# Fitting a minibinder to an EthD domain

How does a protein grip a surface with few large greasy side chains to hold? This site, on an EthD domain-containing protein from Massarineae, offered a helical face of glycine, alanine, proline and glutamine, along with some leucine and methionine and several charged groups. A binder had to cover the nonpolar patches without stranding polar atoms that would otherwise bond to water.

All structures here were computed, and every verdict on binding is a prediction from the modeled interface, not a measurement.

Target sequence: MAPQKETLLKFTSRRYKSPSVSEEAFHAFATSDHAPKAAPIQARHGFLGVRQSFKPTALRALLTEGPFAANKPPGWTVDDHDFEIVFYVRSMEQLGGLLGDPDFQQLMADEADICDQERAELSIGWEEVFVENGKVVNIEEGKSVYQGWNESVEKLAGKKEGSKN

Starting minibinder, 91 residues: SNKEKIAEKLDEALNYIELAGESGDSKEIARYRKEIARLKREIARLQKKTSRTQEDFEEMAKQLWEKHKDFFKKKGSDYKTFVVALGILFM

This is the structural model for those sequences.
């Protein structure tokens, strides 16, 4: 049996730009000001990946207008967040290390006029990759190389004394 | 000092988090969340003009944990999860 590939903790923050800021200005701030300052801090805390995603109105319109919108099942929604940042870490300690770092906190404070401070959607989980750059990855002998559910949850959520009971 | 003011605002926010967590009234919860949002903005303003080290934050986090841990432990949280929750107040 091939060695099982461990999973990383994926922390996702979905954010909304301030109405006073254009989408172009928001993107320029995120990529030209924030990211160059944040990435070295994130790297020194051992972050294994950081991703930023931008959700312009023009692309969202492909889902909110026209034939997709007309045929969308009634229980489906189109997310309206402007921005998403994803952190990949090995543990809650690494995540807490970054979020508790005053250097990073200063960068968050600098965003107060750019990002809505009252609305955000957070999620935490892990990610498994099976196609990368058009190629099948992380499948050997027809099977995923990733750890099972229980192993991933135990590793990522942390095992505390007494949690077995 | 501004470090002490940040700690006071964080403590106040934690009190509202606890009130929201114990409330069964959606209007009360919404009001407490508005207060937390106000405190986050105040923390951001103070942070912009306050020089702190990571050791300063860790010491403050330990002090706040000692004060609030009974509530958070009752809700299944440990110190490392509490530190993330504190850090989110700076987001």
């Amino acid at each position: 049996m091939a060695p099982q590939k461990e999973t990383l903790l994926k922390f996702t923050s979905r954010r909304y730009k301030s109405p006073s800021v254009s989408e172009e200005a928001f993107h320029a701030f995120a990529t030209s000001d924030h990211a160059p300052k944040a990435a070295p801090i994130q790297a020194r805390h051992g972050f294994l990946g950081v991703r930023q995603s931008f959700k312009p109105t023009a692309l969202r319109a492909l889902l909110t207008e026209g034939p997709f919108a007309a045929n969308k099942p009634p229980g489906w929604t189109v997310d309206d967040h402007d921005f998403e940042i994803v952190f990949y870490v090995r543990s809650m300690e690494q995540l807490g290390g970054l979020l508790g770092d005053p250097d990073f906190q200063q960068l968050m404070a600098d965003e107060a006029d750019i990002c809505d401070q009252e609305r955000a959607e957070l999620s935490i989980g892990w990610e498994e990759v099976f196609v990368e750059n058009g190629k099948v990855v992380n499948i050997e002998e027809g099977k995923s190389v990733y750890q099972g559910w229980n192993e991933s949850v135990e590793k990522l959520a942390g095992k505390k004394e007494g949690s077995k009971n | 000092s501004n470090k002490e003011k940040i700690a006071e605002k964080l403590d106040e926010a934690l009190n509202y988090i606890e009130l929201a967590g114990e409330s069964g009234d959606s209007k009360e919860i919404a009001r407490y969340r508005k207060e937390i949002a106000r405190l986050k903005r105040e923390i951001a303003r103070l942070q912009k003009k306050t020089s702190r080290t990571q050791e300063d934050f860790e010491e403050m986090a330990k002090q706040l944990w000692e004060k609030h841990k009974d509530f958070f432990k009752k809700k299944g949280s440990d110190y490392k999860t509490f530190v993330v929750a504190l850090g989110i107040l700076f987001m």

Each design made one substitution in the current lead, which at first was the starting sequence.

## 1. Arg52 to Phe

Binder Arg52, in the loop after helix 2, lay against the target's Pro102 and hydrogen-bonded to its Gln105. Phenylalanine was predicted to be deleterious. The ring kept the proline contact but could not supply the hydrogen bond, and binder Gln47 bonding to Gln105 instead apparently did not compensate.

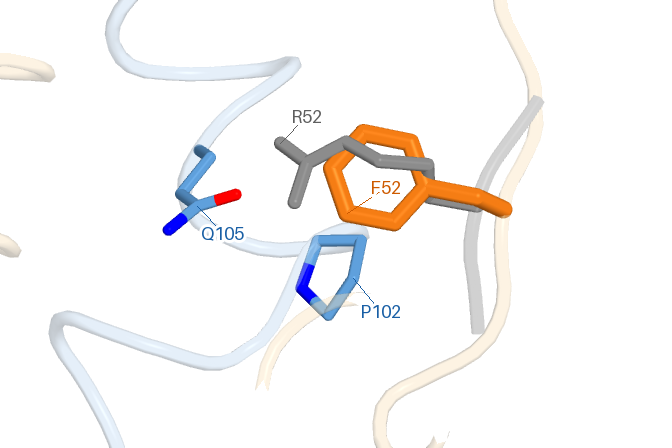
Arg52 to Phe beside target Pro102 and Gln105, with the old side chain gray, the new one orange and target residues blue. The close-ups each come from a single predicted structure, whose polar contacts are dashed; the description keeps to bonds found in a majority of the models.

## 2. Phe90 to His

In binder helix 4, Phe90 rested on the target's Gln105. Histidine underperformed in silico. It still touched Gln105, so the cost may lie in having a smaller, more polar ring there.

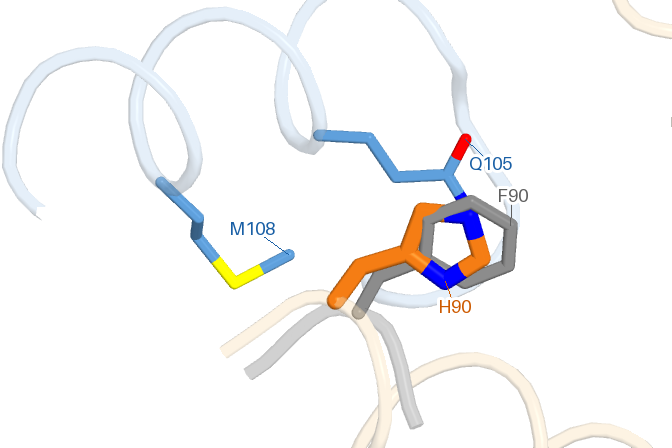
Phe90 to His, with target Gln105 and Met108.

## 3. Arg52 to Val

A short, branched side chain replaced the binder arginine that met target Pro102 and Gln105. The result was a predicted loss. Valine reached only the proline, and binder Val83 and Val84 lost contact with target Gly96 and Leu95, respectively. Both replacements at 52 gave up the bond to Gln105, suggesting that it mattered.

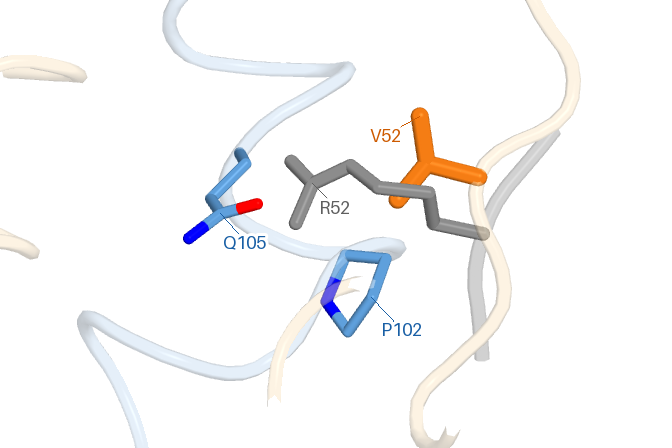
Arg52 to Val, near target Pro102 and Gln105.

## 4. Gln47 to Asn

From binder helix 2, Gln47 hydrogen-bonded to the backbone of target Pro102 and touched Gln105, Gln106 and Ala109. Shortening it by one carbon was expected to reduce affinity sharply. No reliable pose emerged, though one possibility is that asparagine held its polar amide where it could not find partners.

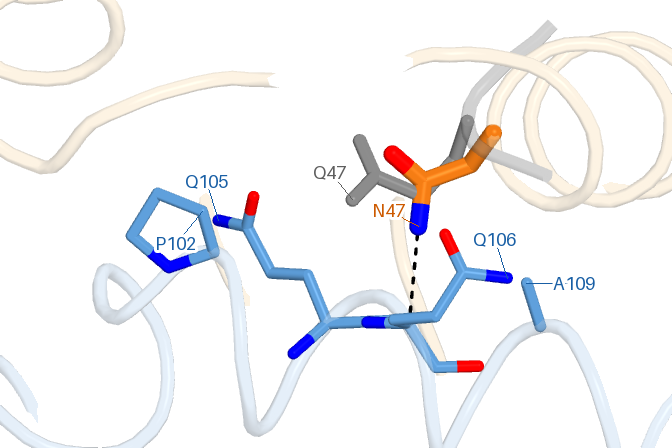
Gln47 to Asn, with target Pro102, Gln105, Gln106 and Ala109.

## 5. Ile88 to Tyr

Ile88, on binder helix 4, only grazed the target's Leu99 and Leu122. Tyrosine was predicted to be deleterious. It did settle against both leucines, but binder Gln47 lost its packing on target Gln105 and Gln106, despite gaining a backbone hydrogen bond, and binder Lys80 lost its packing on target Glu93. The bulkier ring may have improved one spot at the expense of others.

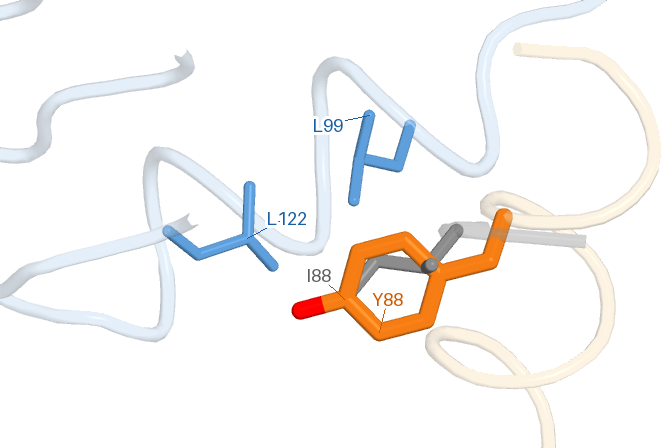
Ile88 to Tyr, beside target Leu99 and Leu122.

## 6. Phe90 to Thr

Here the binder ring lying on target Gln105 became a small, hydroxyl-bearing side chain. This brought a large predicted loss, and the binder could not be placed with confidence. Threonine probably covered too little of the surface that phenylalanine had occupied.

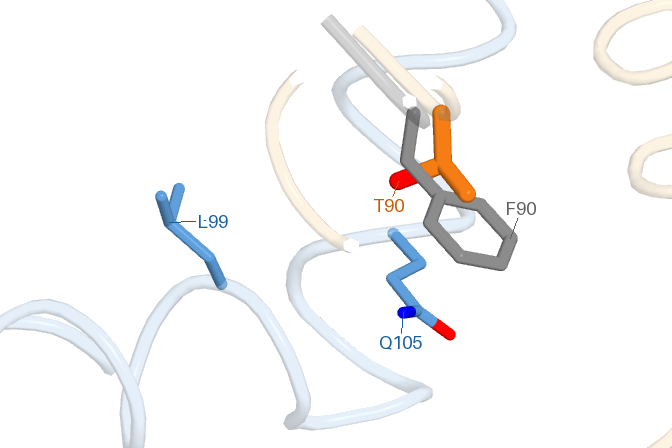
Phe90 to Thr, with target Leu99 and Gln105.

## 7. Val84 to Arg

Binder Val84, in helix 4, nestled against the target's Met92 and Leu95. Arginine underperformed badly in silico, leaving no dependable model of the complex. A long, charged side chain was likely a poor match for this close, nonpolar contact.

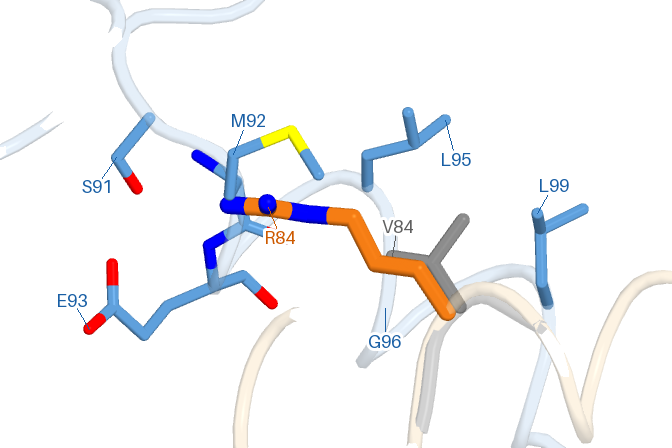
Val84 to Arg laid onto the earlier pose, among target Ser91, Met92, Glu93, Leu95, Gly96 and Leu99.

## 8. Gln47 to Lys

Lysine took the place of the binder glutamine that reached target Pro102, Gln105, Gln106 and Ala109. It was expected to reduce affinity greatly, and the docking was uncertain. None of those neighbors was acidic, so the new charge may have been partly buried without a counterion.

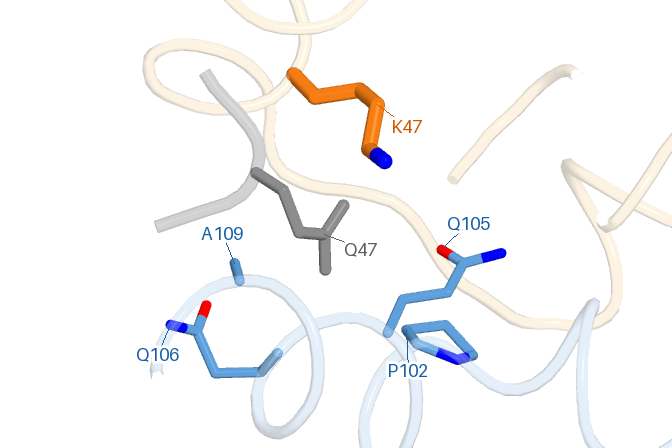
Gln47 to Lys, near target Pro102, Gln105, Gln106 and Ala109.

## 9. Met91 to Phe

The binder's C-terminal Met91 touched target Leu99 and Met108, with a backbone hydrogen bond to Arg15. Phenylalanine gave a predicted loss. The pose shifted and the ring landed on target Gln105. Helix 4 picked up contacts, but helix 2 lost its packing on target Glu118 and some on Gln105 and Ala109. A rigid ring perhaps could not fit where flexible methionine had.

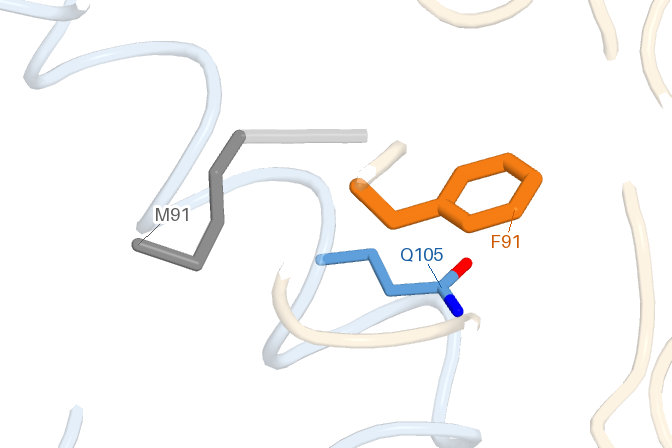
Met91 to Phe near target Gln105, with the old binder laid onto the new pose.

## 10. Gln54 to Arg

Gln54, on binder helix 3, leaned on the target's Pro102. Arginine was predicted to be beneficial, and this design became the current lead. Arg54 formed a salt bridge with Asp101 in a target loop, while binder Gln47 gained hydrogen bonds to target Gln106. Pairing a long cationic side chain with a nearby carboxylate plausibly explained the gain.

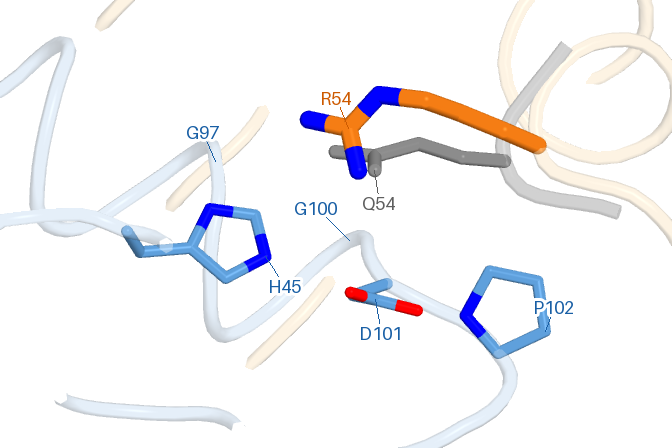
Gln54 to Arg, with target His45, Gly97, Gly100, Asp101 and Pro102.

## 11. Met91 to Phe

In the current lead, now carrying Arg54, binder Met91 still lay against target Leu99 and Met108. Phenylalanine in this setting was predicted to be strongly deleterious, with no credible pose. Both attempts suggested that this patch suited a pliable chain better than a ring.

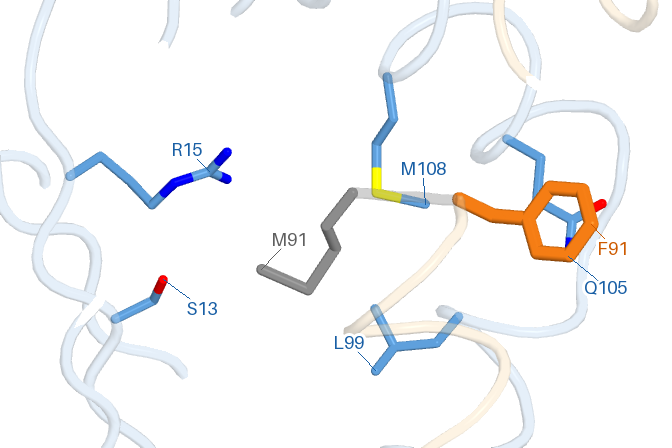
Met91 to Phe laid onto the earlier pose, with target Ser13, Arg15, Leu99, Gln105 and Met108.

## 12. Phe90 to Ala

Alanine cut the binder side chain contacting target Gln105 down to a methyl group. The predicted loss was severe, and no pose could be trusted. Although their backgrounds differed, histidine had cost less than threonine or alanine, consistent with a need for a broad, flat ring.

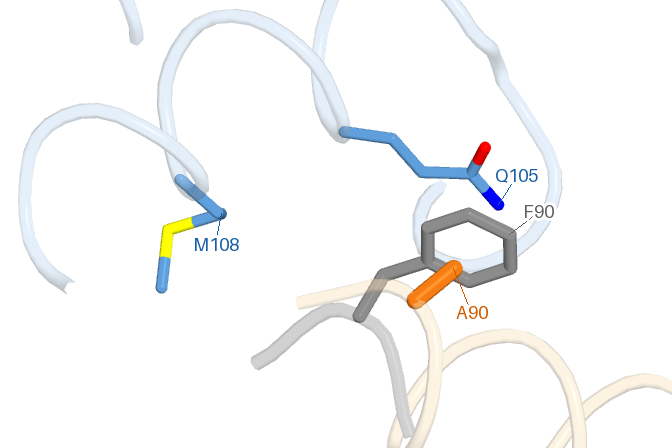
Phe90 to Ala, beside target Gln105 and Met108.

## 13. Gln47 to Val

In the current lead, binder Gln47 touched target Gln105, Gln106 and Ala109 and made both side-chain and backbone hydrogen bonds with Gln106. Valine was expected to enhance affinity and was carried forward with Arg54.

Val47 kept the backbone bond and the packing on Gln106 and Ala109, while a second backbone bond to Gln106 passed from binder Lys48 to Thr50. The amide was evidently dispensable. A compact nonpolar group may have fitted without the cost of shedding water, a cost that asparagine and lysine would have faced in the starting design.

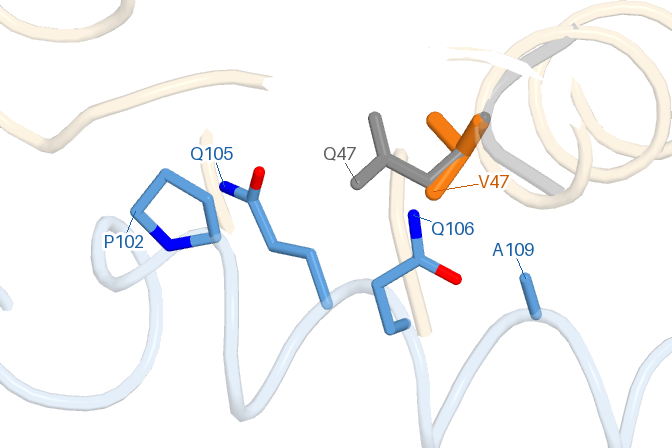
Gln47 to Val, with target Pro102, Gln105, Gln106 and Ala109.

## 14. Phe57 to Tyr

Phe57, in binder helix 3, covered the target's Gly100. Adding a hydroxyl was predicted to be neutral, so the current lead stayed. Tyrosine retained that contact, and both it and binder Val47 now touched target Gln105. Either ring seemed able to cover the glycine.

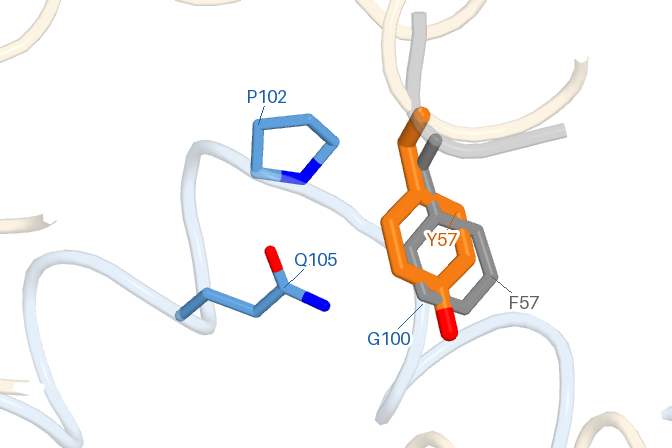
Phe57 to Tyr, near target Gly100, Pro102 and Gln105.

## 15. Ala85 to Ile

Ala85, in binder helix 4, had no lasting contact with the target. Isoleucine underperformed in silico. It made none either, so the contacts did not explain the result, though a larger branched residue might have disturbed the binder's own packing.

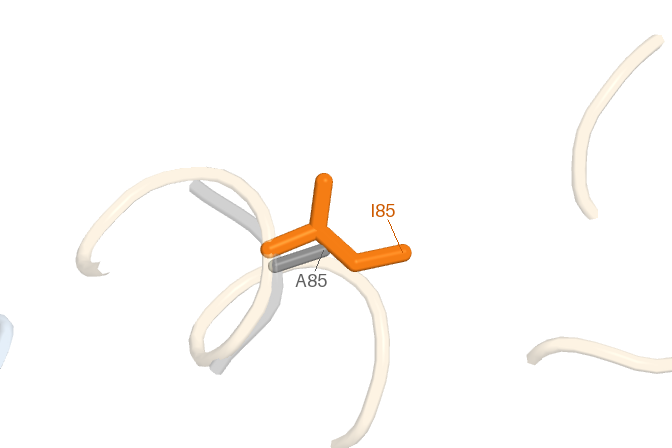
Ala85 to Ile, with no target residue near enough to draw.

## 16. Glu22 to Asp

Glu22, on binder helix 1, did not consistently touch the target. Aspartate was expected to reduce affinity substantially, and gave no convincing complex. The interface contacts offered no explanation, although aspartate is generally less favorable in helices than glutamate.

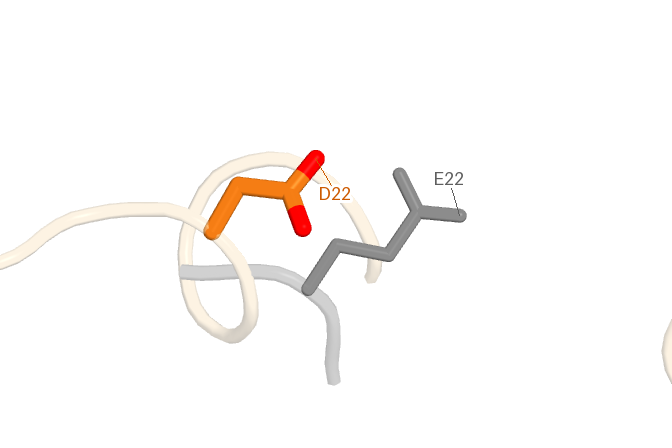
Glu22 to Asp laid onto the earlier pose, with no target residue close enough to show.

## What this target wants

The best design overall was number 13, combining Gln54 to Arg with Gln47 to Val. It far outperformed the start in silico and had a confidently modeled interface.

Final sequence: SNKEKIAEKLDEALNYIELAGESGDSKEIARYRKEIARLKREIARLVKKTSRTREDFEEMAKQLWEKHKDFFKKKGSDYKTFVVALGILFM

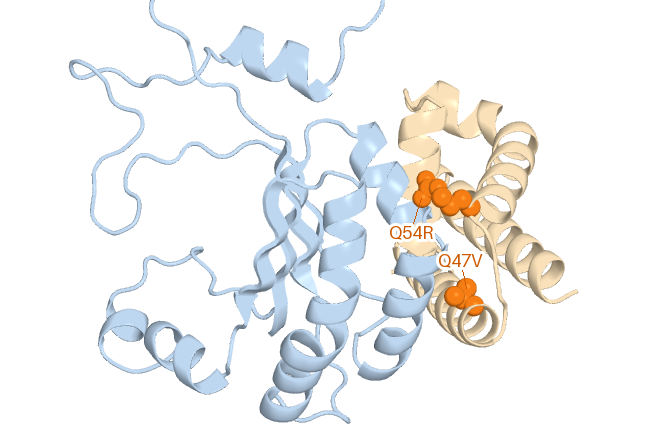
The final complex, with the target pale blue, the binder pale orange and the side chains changed from the start as orange spheres.

Along the target's central helical stretch, the predictions favored a compact nonpolar binder residue at 47 against Gln106 and Ala109, arginine at 52 bonding to Gln105, and arginine at 54 pairing with Asp101. They also favored keeping Phe90 on Gln105, flexible Met91 on Leu99 and Met108, and Val84 on Met92 and Leu95. Either phenylalanine or tyrosine served at 57. Binder Arg33 and Lys80 made salt bridges to target Glu118 and Glu93 in the final model, but neither was varied.

The predictions argued against asparagine or lysine at 47, nonpolar replacements at 52, arginine at 84, smaller side chains at 90, and rings at 88 or 91. Even away from the interface, they favored leaving Glu22 and Ala85 as they were.